A binder for this site on Fusarium EthD (ethyl tert-butyl ether degradation protein) must cover nonpolar side chains on helices and strands while accommodating the charged and polar groups around them. The binder here is a nanobody, with binding loops CDR1 to CDR3, and both chains are numbered sequentially. All structures and binding outcomes below are computational predictions rather than measurements.

Target: MSHQAFVLYPSGPSFDMDYYLKKHMPFVSAKFGPLGLKSWKIISFEEGAPFQVQATLEWDSIEAIDKAVASEAGKEVFGDVPNFYSEQPVLLKGPVVGAETISSS

Starting nanobody: QVQLQESGGGLEQPGGSLRLSCATSGVISSFYRVGWYRQAPGKQRELVATFAGDTRTRYADFVEGRFTISRDNAKNTVYLQMNGLRPEDTAVYYCHALEMDPSRFRLVQYWGQGTQVTVSS

In silico complex, binder last:
Amino acid sequence: MSHQAFVLYPSGPSFDMDYYLKKHMPFVSAKFGPLGLKSWKIISFEEGAPFQVQATLEWDSIEAIDKAVASEAGKEVFGDVPNFYSEQPVLLKGPVVGAETISSS
Amino acid sequence: QVQLQESGGGLEQPGGSLRLSCATSGVISSFYRVGWYRQAPGKQRELVATFAGDTRTRYADFVEGRFTISRDNAKNTVYLQMNGLRPEDTAVYYCHALEMDPSRFRLVQYWGQGTQVTVSS
Repeated sequence: MSHQAFVLYPSGPSFDMDYYLKKHMPFVSAKFGPLGLKSWKIISFEEGAPFQVQATLEWDSIEAIDKAVASEAGKEVFGDVPNFYSEQPVLLKGPVVGAETISSS
Repeated sequence: QVQLQESGGGLEQPGGSLRLSCATSGVISSFYRVGWYRQAPGKQRELVATFAGDTRTRYADFVEGRFTISRDNAKNTVYLQMNGLRPEDTAVYYCHALEMDPSRFRLVQYWGQGTQVTVSS
């Protein structure tokens, strides 16, 4: 069963994408990988959107997400945010309750 | 609900020193971050110094080694020692804390009311 977390960064403040991709996300992989993080994707939204960046994170379980954010690893990960973004992200989590891959021939 | 109260601001001469205090009603070690921001007239609020996790501190570039953040866990108090003060350090200084609300899966910010620091020109 797939479980996802989302980290959404509101538009407005500058966002250092180079640091995020080269430093922060590898740091997240190292800290959260052992705790049940399976993969991540980063989306950069078009200008004018209410959010400018989203991380989509696939986890083993909701319990793993909760344990990771409550741990010392979670403090380290969210403590790193000022290095690339001056405000705070919005967090979401939940199970995938439906999915389909649509093929065309 | 976490409450933050700053003290220690005032008027200083260039090159002088001030020590700011922030008393918290929360447990400092439970915060994701706790530290100091400032806002000068006509400017956006900006980071000065913060504890980031348990073992790390971060300072804004403009601090240039002049300010030191510290904490006393027994008193649930965070400090900012400000040395070598300059007129451009004139601002309202805010204590800031960030924690996770596990019941809502949400980052929650807390701000103090601010303490004025004025450095004469």

Each mutant is built on the best design so far and compared with it. Substitutions are always in the nanobody and carry forward only where stated.

## Mutant 1

Problem: In CDR1, Tyr32 hydrogen-bonds to the target's Val69 backbone and touches Lys75 and Phe78, while Arg33 meets target Gly79 and Pro82. What follows from changing tyrosine 32 to glutamate and arginine 33 to aspartate?

Solution: The calculation disfavors the pair and finds no reliable binding position. Two acids may suit this largely uncharged patch poorly.

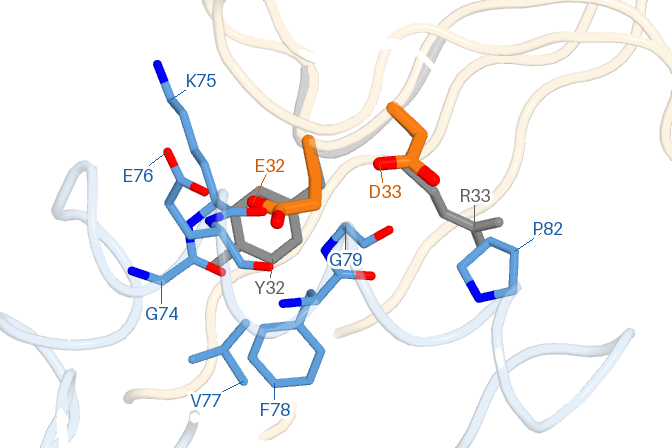
Tyrosine 32 to glutamate and arginine 33 to aspartate, overlaid on the earlier pose, with old side chains gray, new ones orange and target residues, including Phe78 and Pro82, blue. Throughout, dashed lines are the polar contacts of just the one model drawn; a bond that most other predictions lack is treated as absent in the text.

## Mutant 2

Problem: Arg56 in CDR2 forms a salt bridge with target Asp80. How does arginine 56 to isoleucine fare?

Solution: It is favored and carries forward. Ile56 rests against target Phe27 and Glu76, suggesting that nonpolar packing is worth more here than the charge pair.

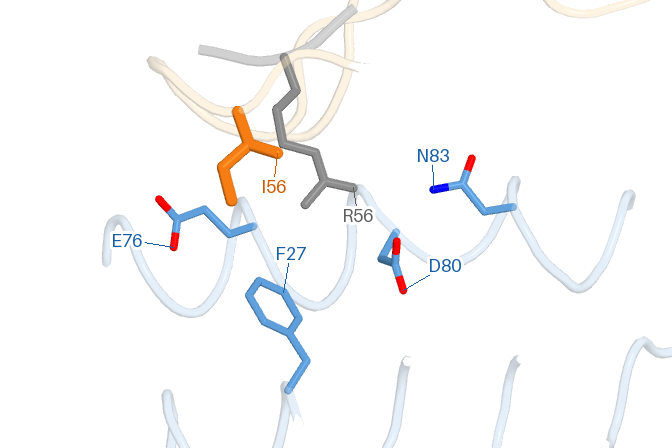
Arginine 56 to isoleucine, with target Phe27, Glu76 and Asp80.

## Mutant 3

Problem: Ile56 touches target Phe27 and Glu76, while CDR3's Ser103 has no lasting partner. What about isoleucine 56 to arginine with serine 103 to arginine?

Solution: This mutant is disfavored. Arg56 touches target Phe27 without regaining its salt bridge, and Arg103 finds no partner. Losing isoleucine is the likely cost.

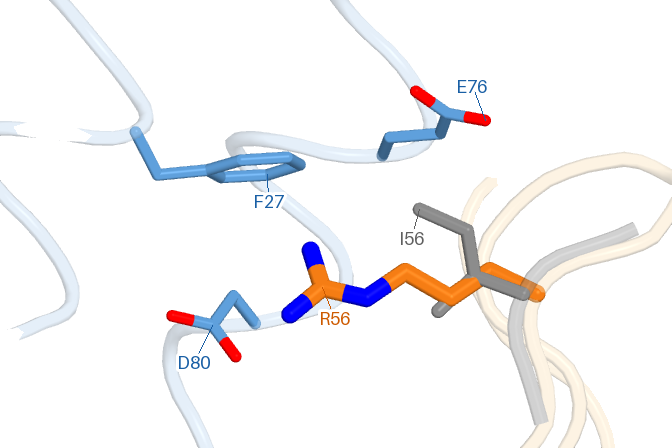
Isoleucine 56 to arginine, with target Phe27, Glu76 and Asp80.

## Mutant 4

Problem: CDR1's Phe31 grazes target Lys75, and CDR3's Leu107 lies against target Phe78 and Pro89. How do phenylalanine 31 to leucine and leucine 107 to phenylalanine fare?

Solution: The calculation strongly disfavors them. Phe107 trades target Pro89 for Leu91, and binder Met100 loses target Phe78. The ring may disturb neighboring packing, though neither substitution is tested alone.

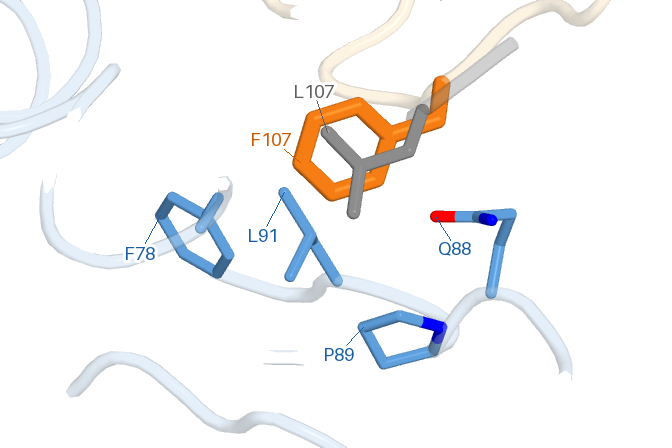
Leucine 107 to phenylalanine, with target Phe78, Pro89 and Leu91.

## Mutant 5

Problem: CDR1's Ser30 brushes target Lys75, and Leu107 covers target Phe78 and Pro89. What comes of serine 30 to glycine with leucine 107 to glutamine?

Solution: The pair is strongly disfavored, and its placement becomes uncertain. A polar amide is plausibly a poor match for those nonpolar rings.

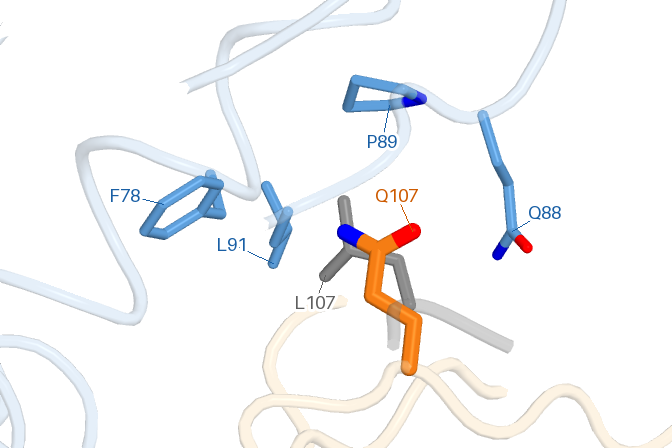
Leucine 107 to glutamine, with target Phe78 and Pro89.

## Mutant 6

Problem: Gln109 in CDR3 lightly touches target Ser86 and Gln88. What does glutamine 109 to phenylalanine do?

Solution: It is strongly disfavored. Phe109 meets target Glu87 and Gln88, with a backbone hydrogen bond to the latter, while binder Ile56 loses target Phe27. These contacts do not readily explain so large a setback.

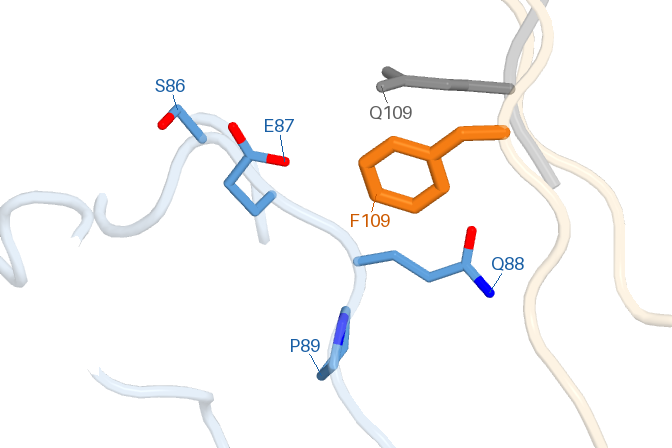
Glutamine 109 to phenylalanine, with target Ser86, Glu87 and Gln88.

## Mutant 7

Problem: In CDR3, Phe105 spans target Val69, Leu91, Leu92 and Lys93, while Arg106 skims target Leu91. What about phenylalanine 105 to alanine with arginine 106 to isoleucine?

Solution: The calculation strongly disfavors this and yields no dependable complex. Alanine is probably too small to cover the patch.

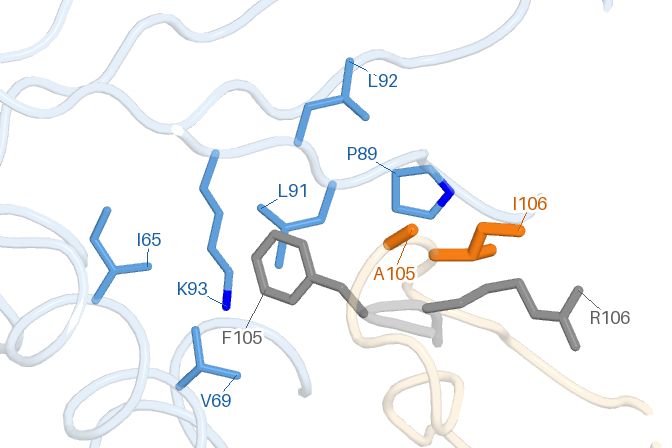
Phenylalanine 105 to alanine and arginine 106 to isoleucine, with target Val69, Leu91 and Lys93.

## Mutant 8

Problem: CDR2's Arg58 hydrogen-bonds to target Tyr19 and touches Asn83, while Phe105 covers the patch around target Leu91. How do arginine 58 to leucine and phenylalanine 105 to valine fare?

Solution: They are strongly disfavored, with no trustworthy pose. Losing the hydrogen bond, the ring or both could be responsible.

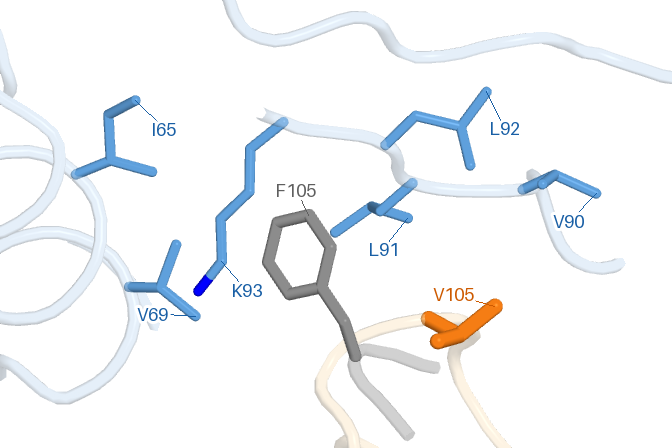
Phenylalanine 105 to valine, with target Val69, Leu91 and Lys93.

## Mutant 9

Problem: Ser30 grazes target Lys75. Arg33 touches target Gly79 and Pro82 and hydrogen-bonds to Asn83 and the Gly79 backbone. What follows from serine 30 to glycine and arginine 33 to glycine?

Solution: The calculation favors the pair, and both carry forward. Gly33 only brushes target Gly79, but binder Ala52 gains contact with target Glu76. Removing bulk may let the loops settle better against the helix.

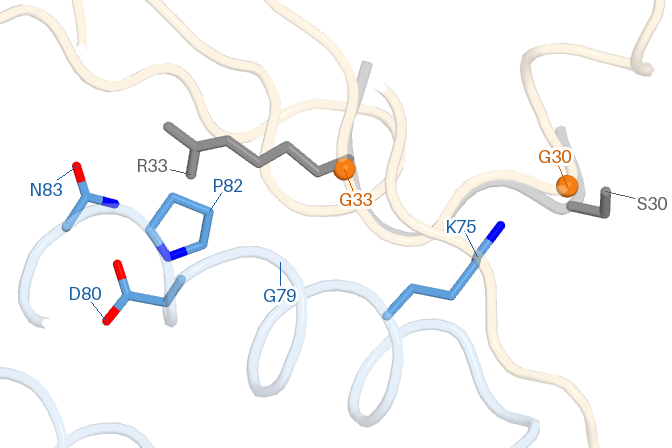
Arginine 33 to glycine and serine 30 to glycine, with target Lys75, Gly79 and Asn83.

## Mutant 10

Problem: Tyr32 lies against target Val69, Gly74, Lys75 and Phe78, while CDR2's Thr50 just reaches target Asn83. What about tyrosine 32 to tryptophan with threonine 50 to asparagine?

Solution: This mutant is disfavored. Asn50 adds hydrogen bonds to target Gly79 and Asn83. Trp32 keeps the hydrogen bond to target Val69 but loses packing there and at Gly74, so the larger ring may fit less well.

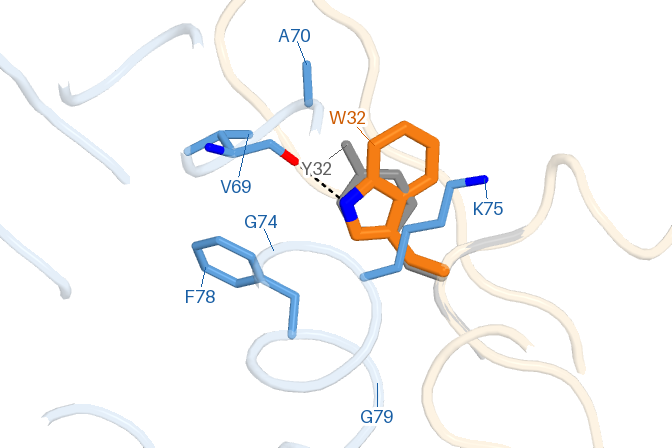
Tyrosine 32 to tryptophan, with target Val69, Gly74 and Phe78.

## Mutant 11

Problem: Tyr32 bridges target Val69 and Phe78, and Ile56 meets target Phe27 and Glu76. How do tyrosine 32 to glycine and isoleucine 56 to arginine fare?

Solution: The calculation strongly disfavors them. The nanobody shifts, and Gly32 merely grazes target Lys75. A salt bridge from Arg56 to target Glu76 apparently cannot replace the lost packing.

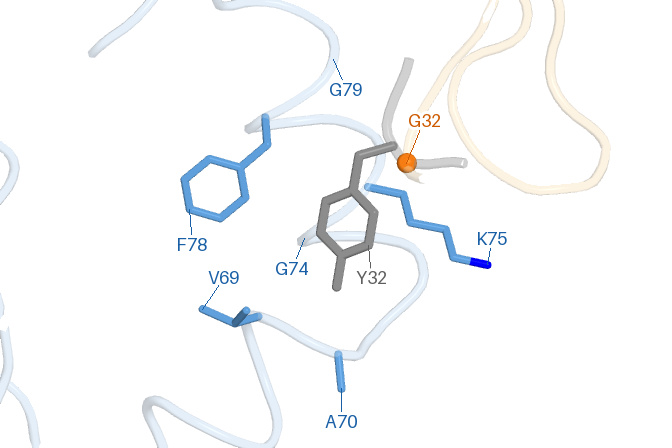
Tyrosine 32 to glycine, with target Val69, Lys75 and Phe78.

## Mutant 12

Problem: Leu107 sits against target Phe78 and Pro89. What does leucine 107 to tryptophan do?

Solution: It is strongly disfavored. Trp107 keeps both partners, adds target Gln88 and Leu91, and hydrogen-bonds to the Pro89 backbone. The contacts do not explain this, but the substitutions tried here together suggest a need for a moderately sized nonpolar side chain.

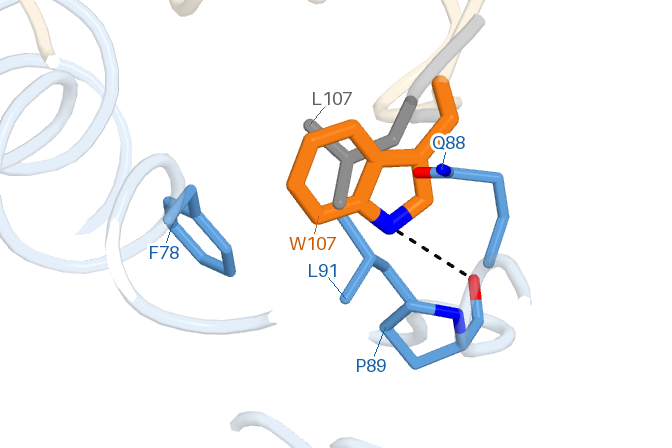
Leucine 107 to tryptophan, with target Phe78, Gln88, Pro89 and Leu91.

## Mutant 13

Problem: Tyr32 hydrogen-bonds to target Val69 and packs nearby, while CDR3's Leu98 skims target Phe78, Gly79 and Gln88. What comes of tyrosine 32 to glutamate with leucine 98 to alanine?

Solution: The pair is strongly disfavored. Glu32 retains only target Lys75 and Phe78, and Ala98 has no stable contact. Placing a charge beside Phe78 may add to the cost.

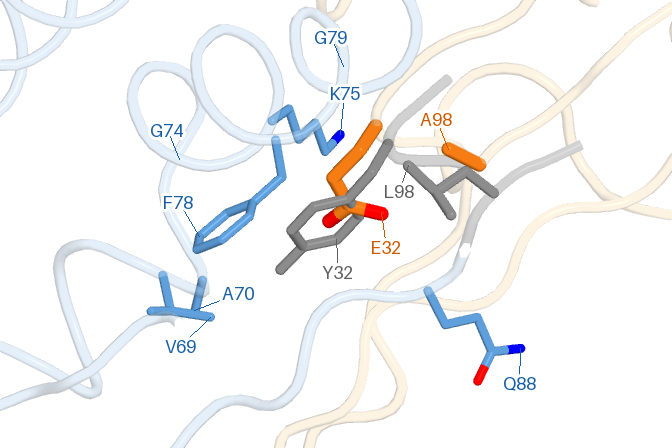
Tyrosine 32 to glutamate and leucine 98 to alanine, with target Val69, Phe78 and Gln88.

## Mutant 14

Problem: CDR1's Ser29 makes a backbone hydrogen bond to target Lys75, and Ile56 touches target Phe27 and Glu76. What about serine 29 to asparagine with isoleucine 56 to leucine?

Solution: The calculation is roughly indifferent, so neither is kept. These contacts persist, probably because the backbone bond needs no particular side chain and leucine resembles isoleucine.

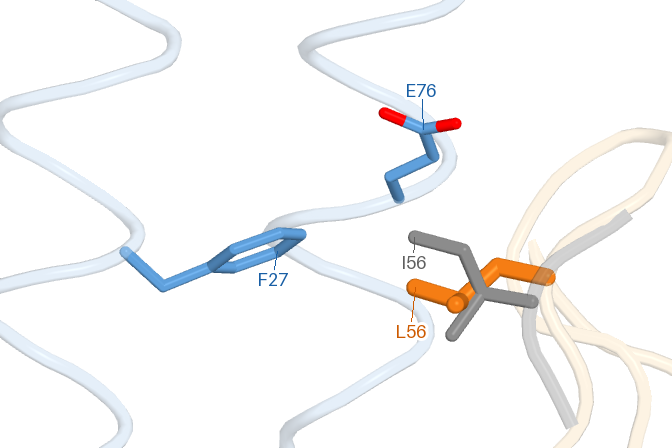
Isoleucine 56 to leucine, with target Phe27 and Glu76.

## Mutant 15

Problem: Ser29 bonds to target Lys75, while Arg58 now forms a salt bridge with target Asp80 besides contacting Tyr19 and Asn83. How do serine 29 to aspartate and arginine 58 to methionine fare?

Solution: They are neither clearly favored nor disfavored, and are not kept. Asp29 preserves the backbone bond, and Met58 simply rests on target Asp80. Arginine's polar contacts may therefore be replaceable.

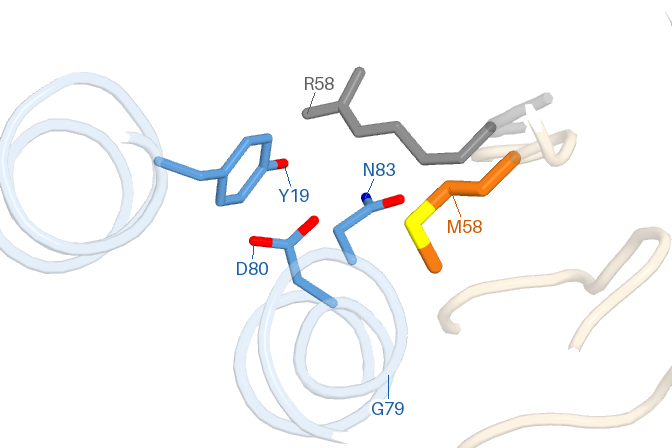
Arginine 58 to methionine, with target Tyr19, Asp80 and Asn83.

## Mutant 16

Problem: Arg58 engages target Tyr19, Asp80 and Asn83, and Phe105 covers target Val69 and Leu91 through Lys93. What follows from arginine 58 to isoleucine with phenylalanine 105 to leucine?

Solution: The calculation strongly disfavors this. Ile58 loses the hydrogen bond and salt bridge, while Leu105 keeps the ring's partners. Since methionine seems tolerated at 58, the missing ring is a plausible cause, though isoleucine's branching could also matter.

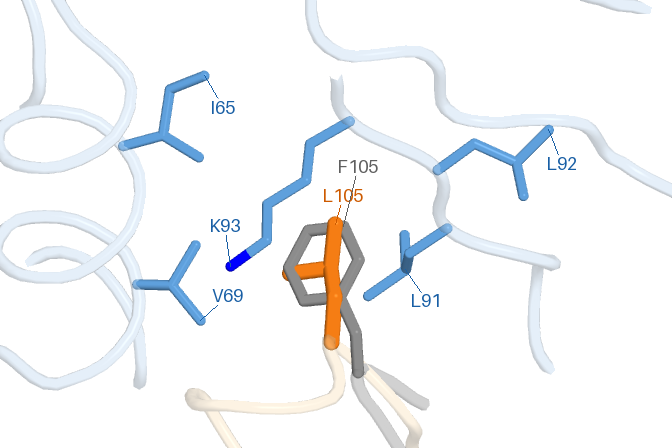
Phenylalanine 105 to leucine, with target Val69, Leu91 and Lys93.

## Mutant 17

Problem: Tyr32 hydrogen-bonds to the target's Val69 backbone, and CDR3's Met100 touches target Val69, Phe78 and Leu91. What about tyrosine 32 to phenylalanine with methionine 100 to leucine?

Solution: The pair is disfavored. Phe32 keeps the packing but lacks the bonding hydroxyl, and Leu100 reaches only target Val69. Either loss could account for the result.

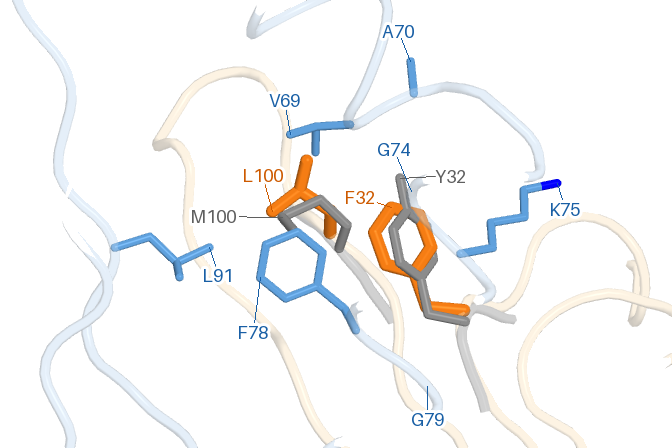
Tyrosine 32 to phenylalanine and methionine 100 to leucine, with target Val69, Phe78 and Leu91.

## Mutant 18

Problem: Gly30 brushes target Lys75, and CDR3's Pro102 has no consistent partner. How do glycine 30 to asparagine and proline 102 to leucine fare?

Solution: The calculation favors them, and both are kept. Asn30 stays peripheral, Leu102 meets target Ala70, and binder Phe105 gains target Ile65. Broader nonpolar coverage may be the reason, though neither substitution is isolated.

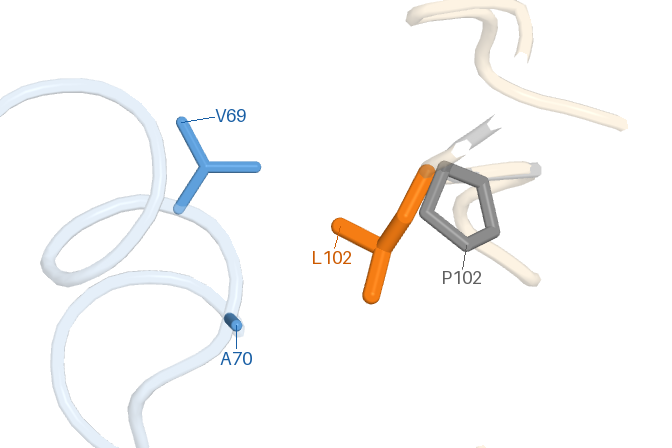
Proline 102 to leucine, with target Val69 and Ala70.

## What the predictions favor

Mutant 18 is the best design overall, strongly favored over the start. It carries serine 30 to asparagine, arginine 33 to glycine, arginine 56 to isoleucine and proline 102 to leucine.

Final nanobody: QVQLQESGGGLEQPGGSLRLSCATSGVISNFYGVGWYRQAPGKQRELVATFAGDTITRYADFVEGRFTISRDNAKNTVYLQMNGLRPEDTAVYYCHALEMDLSRFRLVQYWGQGTQVTVSS

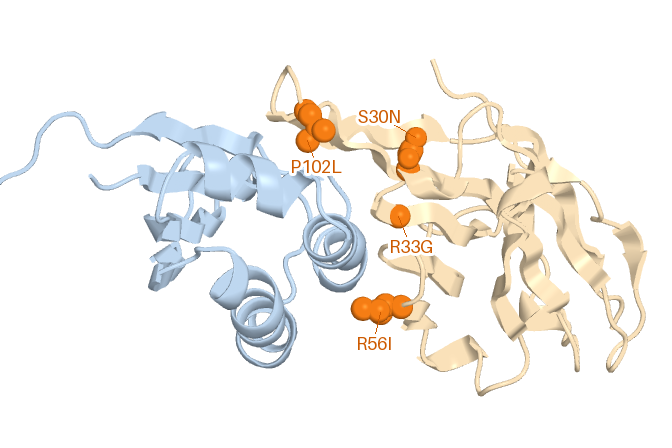
The final complex, with the target pale blue, the binder pale orange and side chains that differ from the start as orange spheres.

The predictions favor a nonpolar CDR3 over target Val69, Phe78 and Leu91, with phenylalanine at 105, leucine at 107 and methionine at 100. They also favor tyrosine at binder position 32, offering both ring and hydroxyl, and isoleucine or leucine at 56, against target Phe27. Glycine at 33 and leucine at 102 belong to favored pairs, while positions 29 and 58 appear to allow some variety.

Most of these preferences rest on paired substitutions. Within that limit, the predictions argue against acids at 32, smaller side chains at 105, aromatic or polar ones at 107, arginine at 56 and phenylalanine at 109, even where the substitution adds contacts.